# Nanobody substitutions against a phage gp6-like connector protein

The starting design was a 115-residue nanobody (VHH), modelled on the helices and adjoining loops of a phage gp6-like head-tail connector protein from Bacillota. All structures and effects described here were computed, and none was measured.

Target sequence: MIPMPELRTKLRKLLDEQIPAGGSDADTRFLDADIDELLNEATNIYEAAATGWTLKAAMLQRELGQVESYSVGQERYDMRKLQDMVNYALKMAETYSRMAASSMGSVILRIQPPEVL

Starting nanobody: QVQLVESGGALVQPGGSLRLSCAASGFTLKGLGPRWYRQAPGKEREWVAGMSVIGGVASYEDSVKGRFTISRDDARNTVYLQMNSLKPEDTAVYYCNVKRVGSYWGQGTQVTVSS

Computed backbone of the complex, before any changes:
């Protein structure tokens, strides 16, 4: 896809990487260059979102693995939070991967809406 | 245990050059998008330069574009900011950061550009 300001805003919303009011892309995990690369490599916005969440999961997994020396207290809370965030990012990557398949115009997917969720 | 330590700040004359370093310990910089920020007296911290996570694309705030260069050495777990053609308005405490859970700010390193 060709990166456009509206597409950047939409993708950031799907990734939960919105630029805060009065802020810039530097306040998020993904600079605009990252958002543009995700859009450039994708055929639809849900494919871009799935890739973005997959990258977020990988970043969080590396962060979790890097916290190897534990003290009692605050570091244990950080690990639990990180693990929950990894699980959430993986779930979102899977969700948008399924939505990307539906957006590719599969007639079978339109005839059989996903009722299992 | 997780730290980012900035160094290399100094007093320099206008037109001078300086190279800042940001050493990471307790975590690996590879696969992250490092950023440089600065805070001038009486002002809010502002973004200066960054590298994208995907493809390592450098980007810069307009006032430093063409003068500053961000780079990284993954083997040394270190990020650099090469600053050329320094101006008095570049005077600030410089910080590096990566966006991760429990965002970490170091002490920063003072850059002063004055005659």
């Amino acid at each position: 896809m060709i990166p456009m300001p509206e597409l950047r805003t939409k993708l950031r919303k799907l990734l939960d990487e919105q630029i805060p009011a009065g802020g810039s892309d530097a306040d998020t995990r993904f600079l605009d260059a990252d958002i543009d690369e995700l859009l450039n490599e994708a055929t639809n916005i849900y494919e871009a979102a799935a890739t973005g969440w997959t990258l977020k999961a990988a970043m969080l997994q590396r962060e979790l693995g890097q916290v190897e020396s534990y003290s009692v207290g605050q570091e244990r809370y950080d690990m639990r939070k990180l693990q929950d965030m990894v699980n959430y990012a993986l779930k979102m990557a899977e969700t948008y991967s399924r939505m990307a398949a539906s957006s590719m115009g599969s007639v079978i997917l339109r005839i059989q809406p996903p009722e299992v969720l | 245990q997780v730290q980012l330590v900035e160094s290399g700040g100094a007093l320099v004359q206008p037109g001078g050059s300086l190279r800042l370093s940001c050493a990471a310990s307790g975590f690996t910089l590879k696969g992250l998008g490092p950023r440089w920020y600065r805070q001038a007296p009486g002002k809010e911290r502002e973004w200066v330069a960054g590298m994208s996570v995907i493809g390592g694309v450098a980007s810069y705030e307009d006032s430093v574009k063409g003068r500053f260069t961000i780079s990284r050495d993954d083997a040394r777990n270190t990020v650099y900011l090469q600053m050329n053609s320094l101006k008095p308005e570049d005077t600030a405490v410089y910080y590096c950061n990566v966006k991760r859970v429990g965002s970490y700010w170091g002490q920063g390193t003072q850059v002063t550009v004055s005659s």

Residues are numbered sequentially along each chain, without an antibody numbering scheme. The nanobody's CDR2 lay against the target helix carrying Ala33, Asp34 and Glu37, while CDR3 reached target Glu63, Leu82 and Met85. Binder Arg35, Tyr37, Trp47 and Lys99 met the target stretch from Ala26 to Leu31, and binder Phe27 and Lys30 touched target Gln66 and Arg62, respectively.

Each trial was built on and compared with the baseline, meaning the best design up to that point.

## Trial 1

The substitutions p.Gly26Asn/p.Lys30Asn/p.Arg35Leu/p.Val101Arg altered CDR1 and CDR3. Gly26 had grazed target Gln66, and the Lys30 backbone had hydrogen-bonded to target Arg62. Arg35 had bonded to the target backbone at Ala26, Thr28 and Arg29, while Val101 had rested against target Leu82 and Met85.

The variant underperformed badly in silico and had no reliable binding pose. Leucine cannot make arginine's side-chain hydrogen bonds, and a charge at position 101 may suit its nonpolar neighbours poorly, but neither effect was isolated.

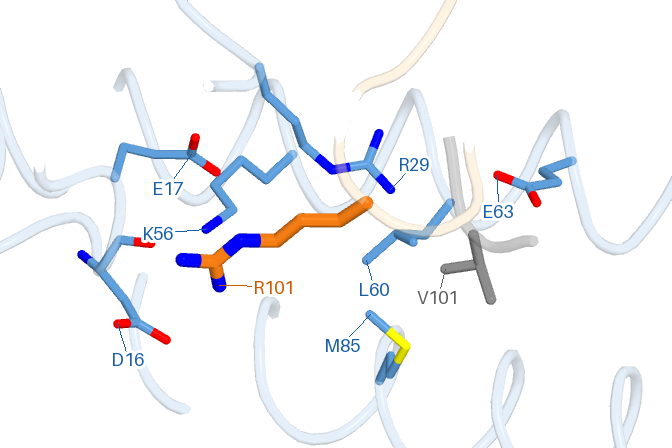
Binder p.Val101Arg, overlaid on the earlier pose, with the old side chain in gray, the new one in orange and target residues including Arg29, Glu63 and Met85 in blue. Only one of the repeated predictions is pictured each time, with dashes for its possible hydrogen bonds; the discussion ignores those that don't recur across predictions.

## Trial 2

In CDR3, p.Lys99Arg replaced a lysine that lay along target Asp27, Thr28 and Arg29. Computed binding went down. Arginine kept the backbone hydrogen bond to Arg29 but lost the Thr28 contact, and the salt bridge between binder Arg100 and target Glu63 disappeared. Since the charge was unchanged, the bulkier tip may have disturbed the loop's fit.

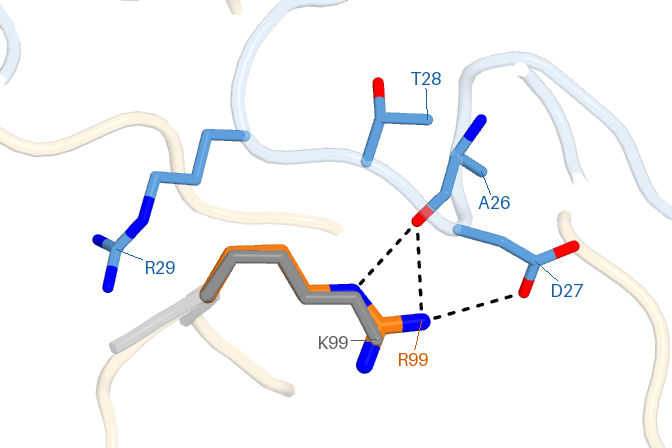
Binder p.Lys99Arg beside target Ala26, Asp27, Thr28 and Arg29.

## Trial 3

This trial combined p.Gly26Pro/p.Phe27Leu/p.Ile54Pro. Gly26 and Phe27 had sat by target Gln66. Ile54, in CDR2, had contacted target Asp34, Glu37, Leu38 and Leu55, with its backbone hydrogen-bonded to Asp34.

The predicted effect was strongly negative, and the nanobody could not be placed with confidence. Proline lacks a backbone amide hydrogen, so loss of the Asp34 bond is a plausible cause, although the CDR1 changes may also have mattered.

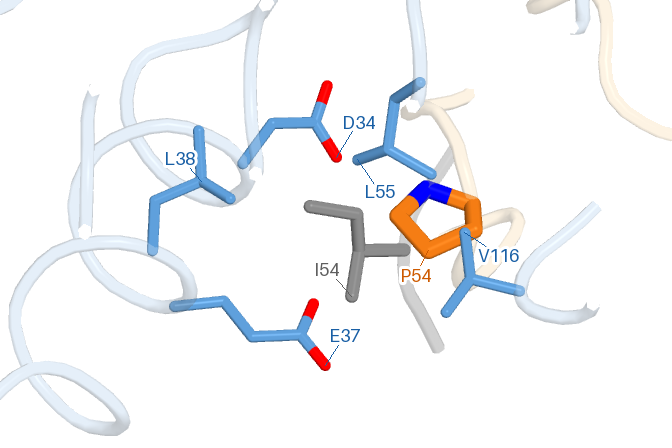
Binder p.Ile54Pro with target Asp34, Glu37, Leu38 and Leu55.

## Trial 4

The single substitution p.Ser52Leu enlarged a CDR2 residue that sat against target Ala33 and Asp34. It was predicted to destabilize the complex severely, leaving no dependable pose. There was probably too little room for leucine where the loop approached the helix.

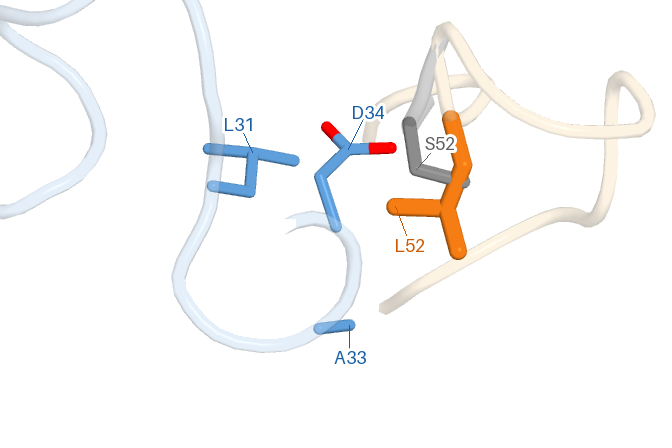
Binder p.Ser52Leu near target Leu31, Ala33 and Asp34.

## Trial 5

With p.Gly55Lys, a side chain was added at a CDR2 position that had made no persistent target contact. Computed binding went up, and the variant became the baseline. Lys55 lay against target Glu37 and formed a salt bridge with it. The gain likely came from placing a flexible, positive side chain within reach of this acidic helix face.

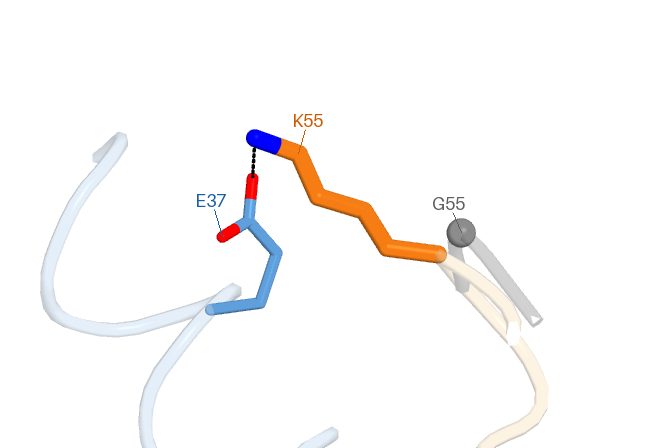
Binder p.Gly55Lys and target Glu37.

## Trial 6

Next came p.Ser52Gly/p.Val57Lys/p.Lys99Glu. Ser52 had only brushed target Leu31, Ala33 and Asp34 in this baseline, Val57 had contacted target Ala33, and Lys99 had lain along target Asp27 to Arg29.

The combination underperformed in silico. Lys57 still reached Ala33 and Gly52 stayed in light contact, but Glu99 retained only Arg29. Repulsion from target Asp27 could explain that retreat, though its share of the outcome was not separated.

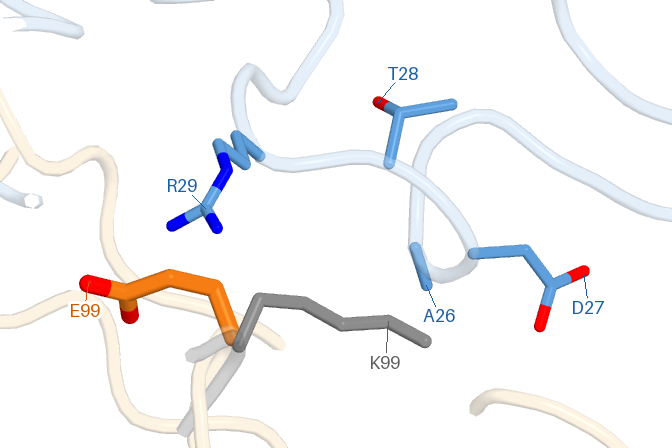
Binder p.Lys99Glu alongside target Asp27, Thr28 and Arg29.

## Trial 7

The substitution p.Val53Asn put a polar group in place of a CDR2 valine that touched target Asp34 and Met59. The predicted effect was negative. Asn53 added hydrogen bonds to target Asp34 and the backbone of target Arg29, yet binder Ile54 lost its packing against Asp34 and binder Lys55 lost its salt bridge. The new bonds may not have repaid the cost of burying an amide and shifting its neighbours.

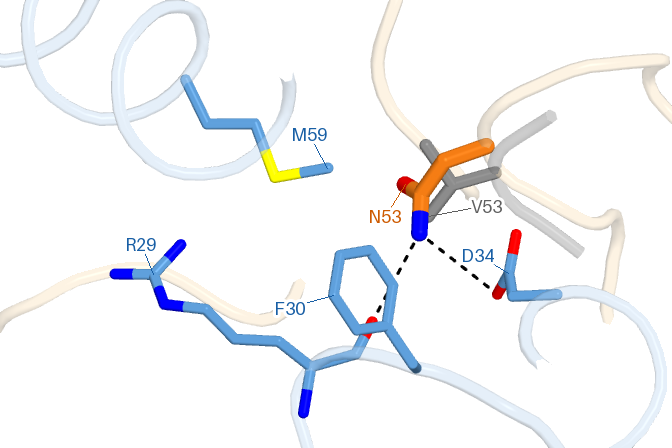
Binder p.Val53Asn among target Arg29, Phe30, Asp34 and Met59.

## Trial 8

The set p.Arg35Lys/p.Ile54Tyr/p.Lys55Arg/p.Val57Leu altered CDR1 and CDR2. Arg35 had bonded to the target backbone, and Ile54 had nestled against target Leu38 and Leu55. Lys55 had paired with target Glu37, and Val57 had touched target Ala33.

Computed binding went down sharply, and no trustworthy pose emerged. Preserving the charges was not enough. Lysine may have failed to replace arginine's spread of hydrogen bonds, or the larger CDR2 residues may have crowded the helix.

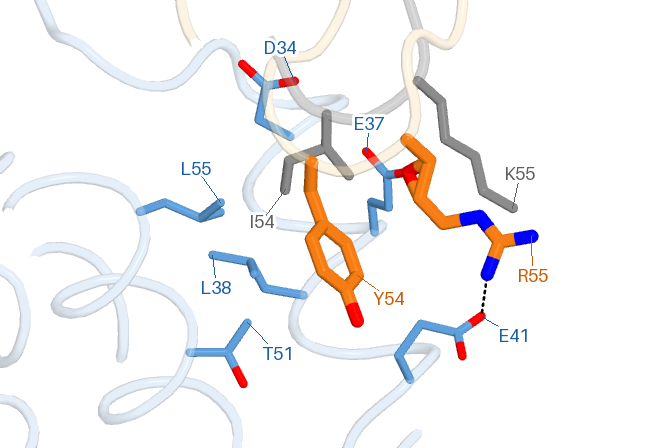
Binder p.Ile54Tyr/p.Lys55Arg facing target Asp34, Glu37, Leu38, Glu41 and Leu55.

## Trial 9

This variant carried p.Ser52Ala/p.Val53Ile/p.Val57Thr/p.Val101Thr. Ser52 and Val57 had sat by target Ala33, and Val53 against target Asp34 and Met59. Val101 had contacted target Glu63, Leu82 and Met85.

It outperformed the baseline in silico, and all four substitutions were carried forward. Ile53 now packed against target Phe30 and Met59, while Thr101 kept the nonpolar contacts and added hydrogen bonds to target Arg29 and Glu63. Ala52 and Thr57 behaved much like their predecessors. Better hydrophobic filling at position 53 may have helped, but no substitution could be credited alone.

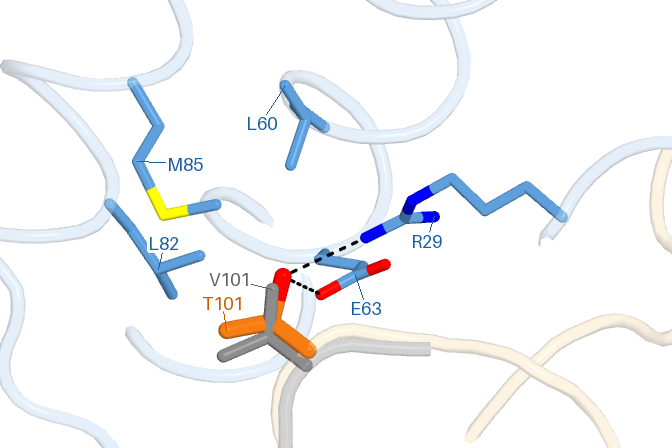
Binder p.Val101Thr with target Arg29, Glu63, Leu82 and Met85.

## Trial 10

In CDR3, p.Gly102Ser replaced a glycine with no lasting target contact. Computed binding was essentially unchanged, so the baseline stayed. Ser102 merely grazed target Glu63, apparently too lightly to matter.

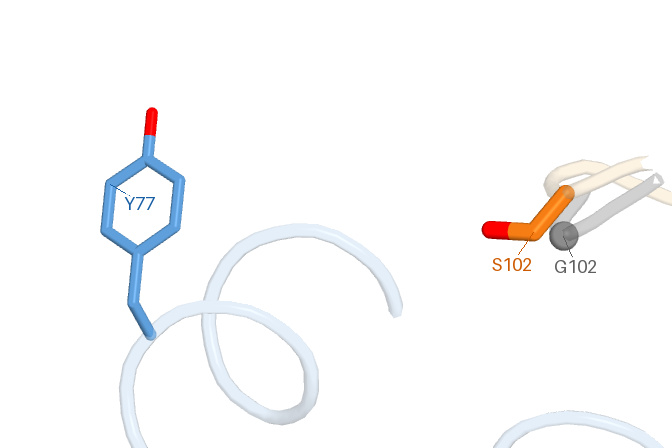
Binder p.Gly102Ser shown with target Tyr77.

## Trial 11

The substitutions were p.Arg35His/p.Ile54Phe/p.Arg100Thr/p.Tyr104His. Arg35 had bonded to the target backbone, Ile54 had covered target Leu38 and Leu55, and Arg100 had contacted target Glu63 and Gln66. Tyr104 had no regular partner.

The predicted effect was about neutral, and the set was not kept. His35 lost the hydrogen bonds but lay against target Ala26 and Leu31. Phe54 extended to target Glu41 and Thr51, and Thr100 bonded to Glu63. Binder Lys55 switched its salt bridge to Glu41. Gains and losses may have cancelled, and Arg35 was evidently replaceable in this setting.

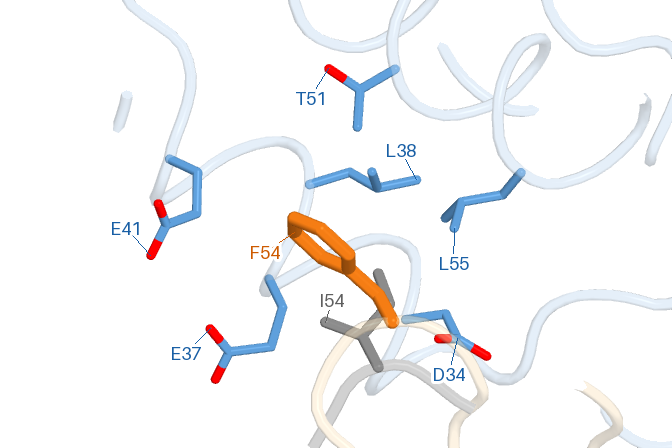
Binder p.Ile54Phe with target Glu37, Leu38, Glu41, Thr51 and Leu55.

## Trial 12

The substitution p.Ile53Ala shortened the side chain lying against target Phe30 and Met59. It was predicted to destabilize the complex. Ala53 kept the backbone bond to target Asp34 but lost both nonpolar contacts, which suggested that filling this space mattered in its own right.

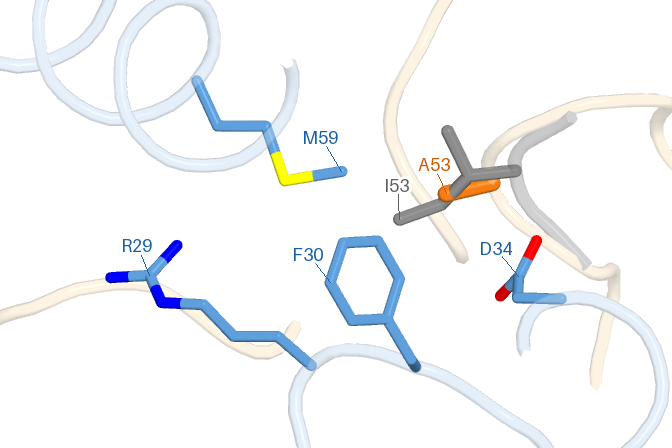
Binder p.Ile53Ala near target Phe30, Asp34 and Met59.

## Trial 13

All three CDRs changed in p.Phe27Ala/p.Thr28Gly/p.Lys55Ser/p.Thr101Tyr. Binder Phe27 and Thr28 had sat by target Gln66, and Lys55 had paired with target Glu37. Thr101 had bonded to target Arg29 and Glu63 beside target Leu82 and Met85.

The variant underperformed by a wide margin in silico. Ser55 hydrogen-bonded to Glu37 without a salt bridge, and CDR1 contact thinned. Tyr101 reached target Lys56 and Leu60 but gave up Glu63 and Leu82, while binder Ile54 lost its bond to target Asp34. Several of these losses probably contributed.

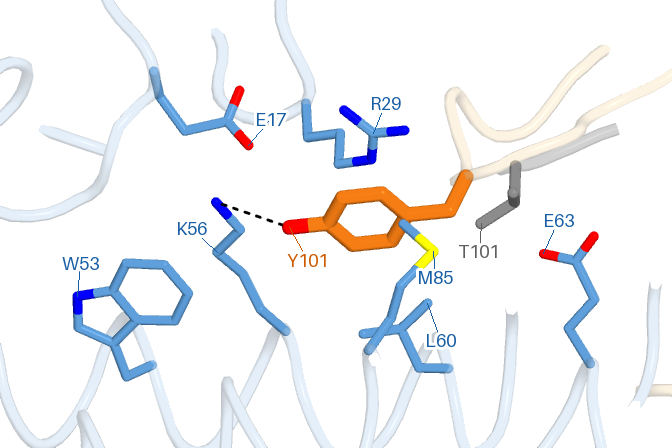
Binder p.Thr101Tyr among target Arg29, Lys56, Leu60, Glu63 and Met85.

## Trial 14

With p.Ile54Val, one carbon was trimmed from the residue contacting target Asp34, Glu37, Leu38 and Leu55. Computed binding went down steeply. Val54 only skimmed those residues and lost the backbone bond to Asp34. Binder Lys55 moved to target Glu41, and binder Trp47 and Thr57 lost contacts. Isoleucine's reach therefore seemed to help seat the wider interface.

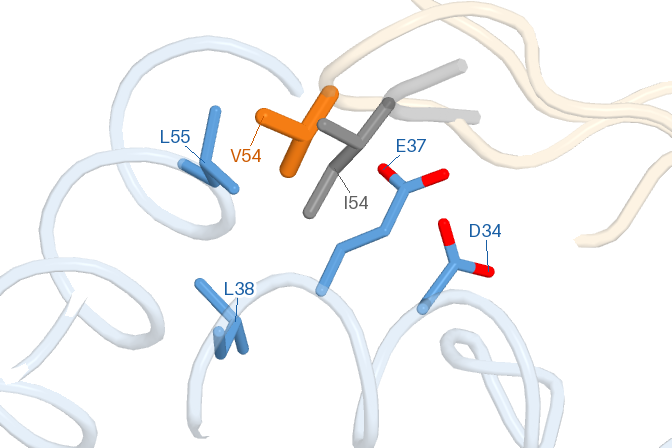
Binder p.Ile54Val beside target Asp34, Glu37, Leu38 and Leu55.

## Trial 15

This trial introduced p.Ile53Leu/p.Lys55Ala/p.Tyr104Gly. Ile53 had touched target Phe30 and Met59, Lys55 had paired with target Glu37, and Tyr104 had made no consistent contact.

The predicted effect was large and negative. Leu53 preserved isoleucine's contacts, whereas Ala55 could form no salt bridge. That loss was a likely contributor, though glycine at position 104 could also have loosened CDR3 in a way the contacts would not show.

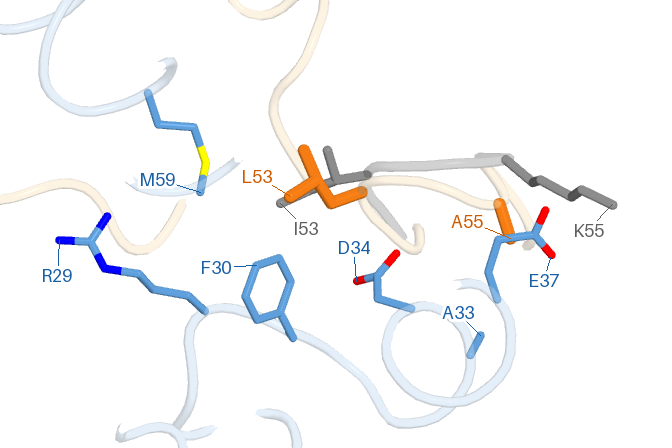
Binder p.Ile53Leu/p.Lys55Ala with target Phe30, Asp34, Glu37 and Met59.

## Trial 16

In p.Thr28Ser/p.Arg35Thr/p.Met51Phe, the arginine that bonded to the target backbone changed along with two peripheral residues. Binder Thr28 had brushed target Gln66, and Met51 had brushed target Leu31.

The set was predicted to destabilize the complex greatly, and its pose was uncertain. Threonine may have supplied neither arginine's bonds nor the packing seen with histidine. A bulky Phe51 could also have distorted CDR2.

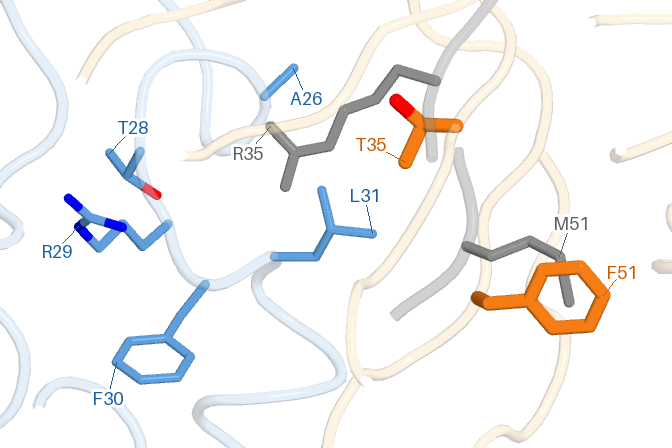
Binder p.Arg35Thr/p.Met51Phe near target Ala26, Thr28, Arg29 and Leu31.

## Trial 17

The reversion p.Thr101Val removed the hydroxyl that bonded to target Arg29 and Glu63. The variant performed about as well as the baseline in silico, and Thr101 was retained. Valine kept the backbone bond to Glu63 and the contacts with target Leu82 and Met85, while binder Arg100 gained a salt bridge to Glu63. The hydroxyl thus seemed to offer little net benefit, pointing to the CDR2 changes as the likelier source of the gain in trial 9.

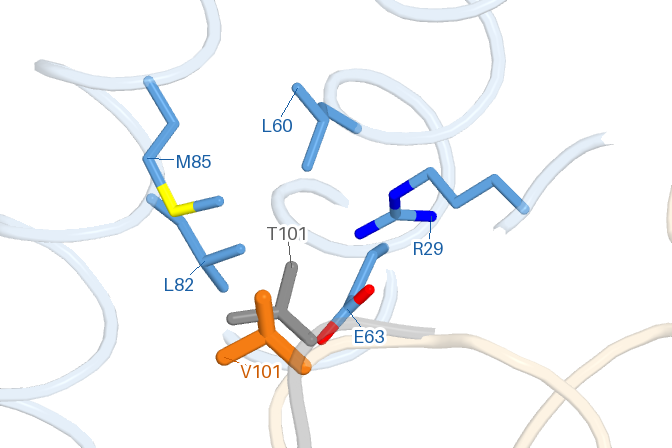
Binder p.Thr101Val beside target Arg29, Glu63, Leu82 and Met85.

## Trial 18

The substitutions p.Lys30Ser/p.Gly102Arg/p.Ser103Asp changed the rim of the interface. The Lys30 backbone had bonded to target Arg62, while Gly102 and Ser103 had lacked stable partners.

Computed binding went up, and the variant became the baseline. Ser30 only grazed Arg62, Arg102 lightly touched target Asp78, and Asp103 found no partner. Binder Gln1 gained packing against target Tyr70, as did binder Thr101 against target Glu63. Removing a positive charge near Arg62 and adding one near Asp78 may have helped, but the contacts did not clearly explain the result.

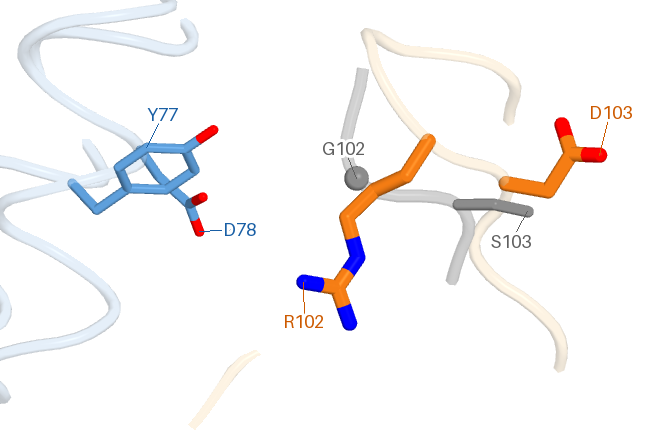
Binder p.Gly102Arg/p.Ser103Asp with target Tyr77 and Asp78.

## The resulting design

The trial 18 variant was the best overall. It far outperformed the starting design in silico and had a confidently predicted interface. It carried p.Lys30Ser/p.Ser52Ala/p.Val53Ile/p.Gly55Lys/p.Val57Thr/p.Val101Thr/p.Gly102Arg/p.Ser103Asp, accumulated in trials 5, 9 and 18.

Final sequence: QVQLVESGGALVQPGGSLRLSCAASGFTLSGLGPRWYRQAPGKEREWVAGMAIIKGTASYEDSVKGRFTISRDDARNTVYLQMNSLKPEDTAVYYCNVKRTRDYWGQGTQVTVSS

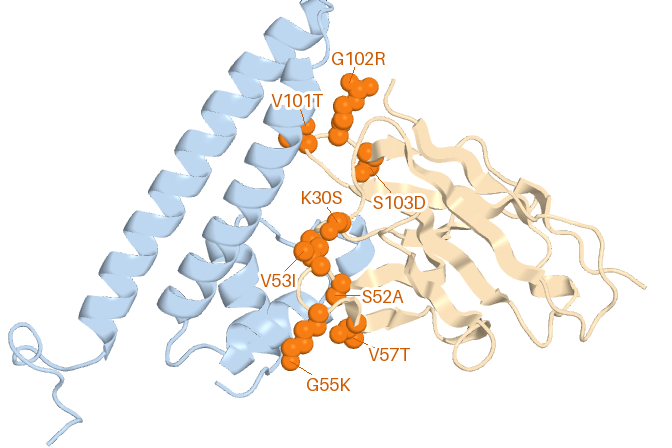
The whole final complex, with the target in pale blue, the binder in pale orange and side chains that differ from the start as orange spheres.

## What the predictions favor

The clearest preferences lay in CDR2. The predictions favored a small residue at binder position 52, such as serine or alanine, and a nonpolar one at 53 large enough to reach target Phe30 and Met59. Position 54 needed hydrophobic reach toward target Leu38 and Leu55: isoleucine served, and phenylalanine was tolerated in one combination. The backbones of 53 and 54 bonded to target Asp34, and lysine at 55 improved computed binding, probably by pairing with target Glu37.

Elsewhere, the models favored lysine at binder position 99, beside target Asp27, and a compact valine or threonine at 101, against target Glu63, Leu82 and Met85. Binder Arg35, supported by framework Tyr37 and Trp47, held the target segment around Ala26. Histidine was the only replacement at 35 found in a tolerated variant.

Single substitutions argued against leucine at 52, alanine or asparagine at 53, valine at 54 and arginine at 99. Evidence against proline or tyrosine at 54, glutamate at 99 and bulky residues at 101 came only from combinations and was less certain. Overall, the predictions favored close side-chain fit and a well-placed charge over simply adding hydrogen bonds.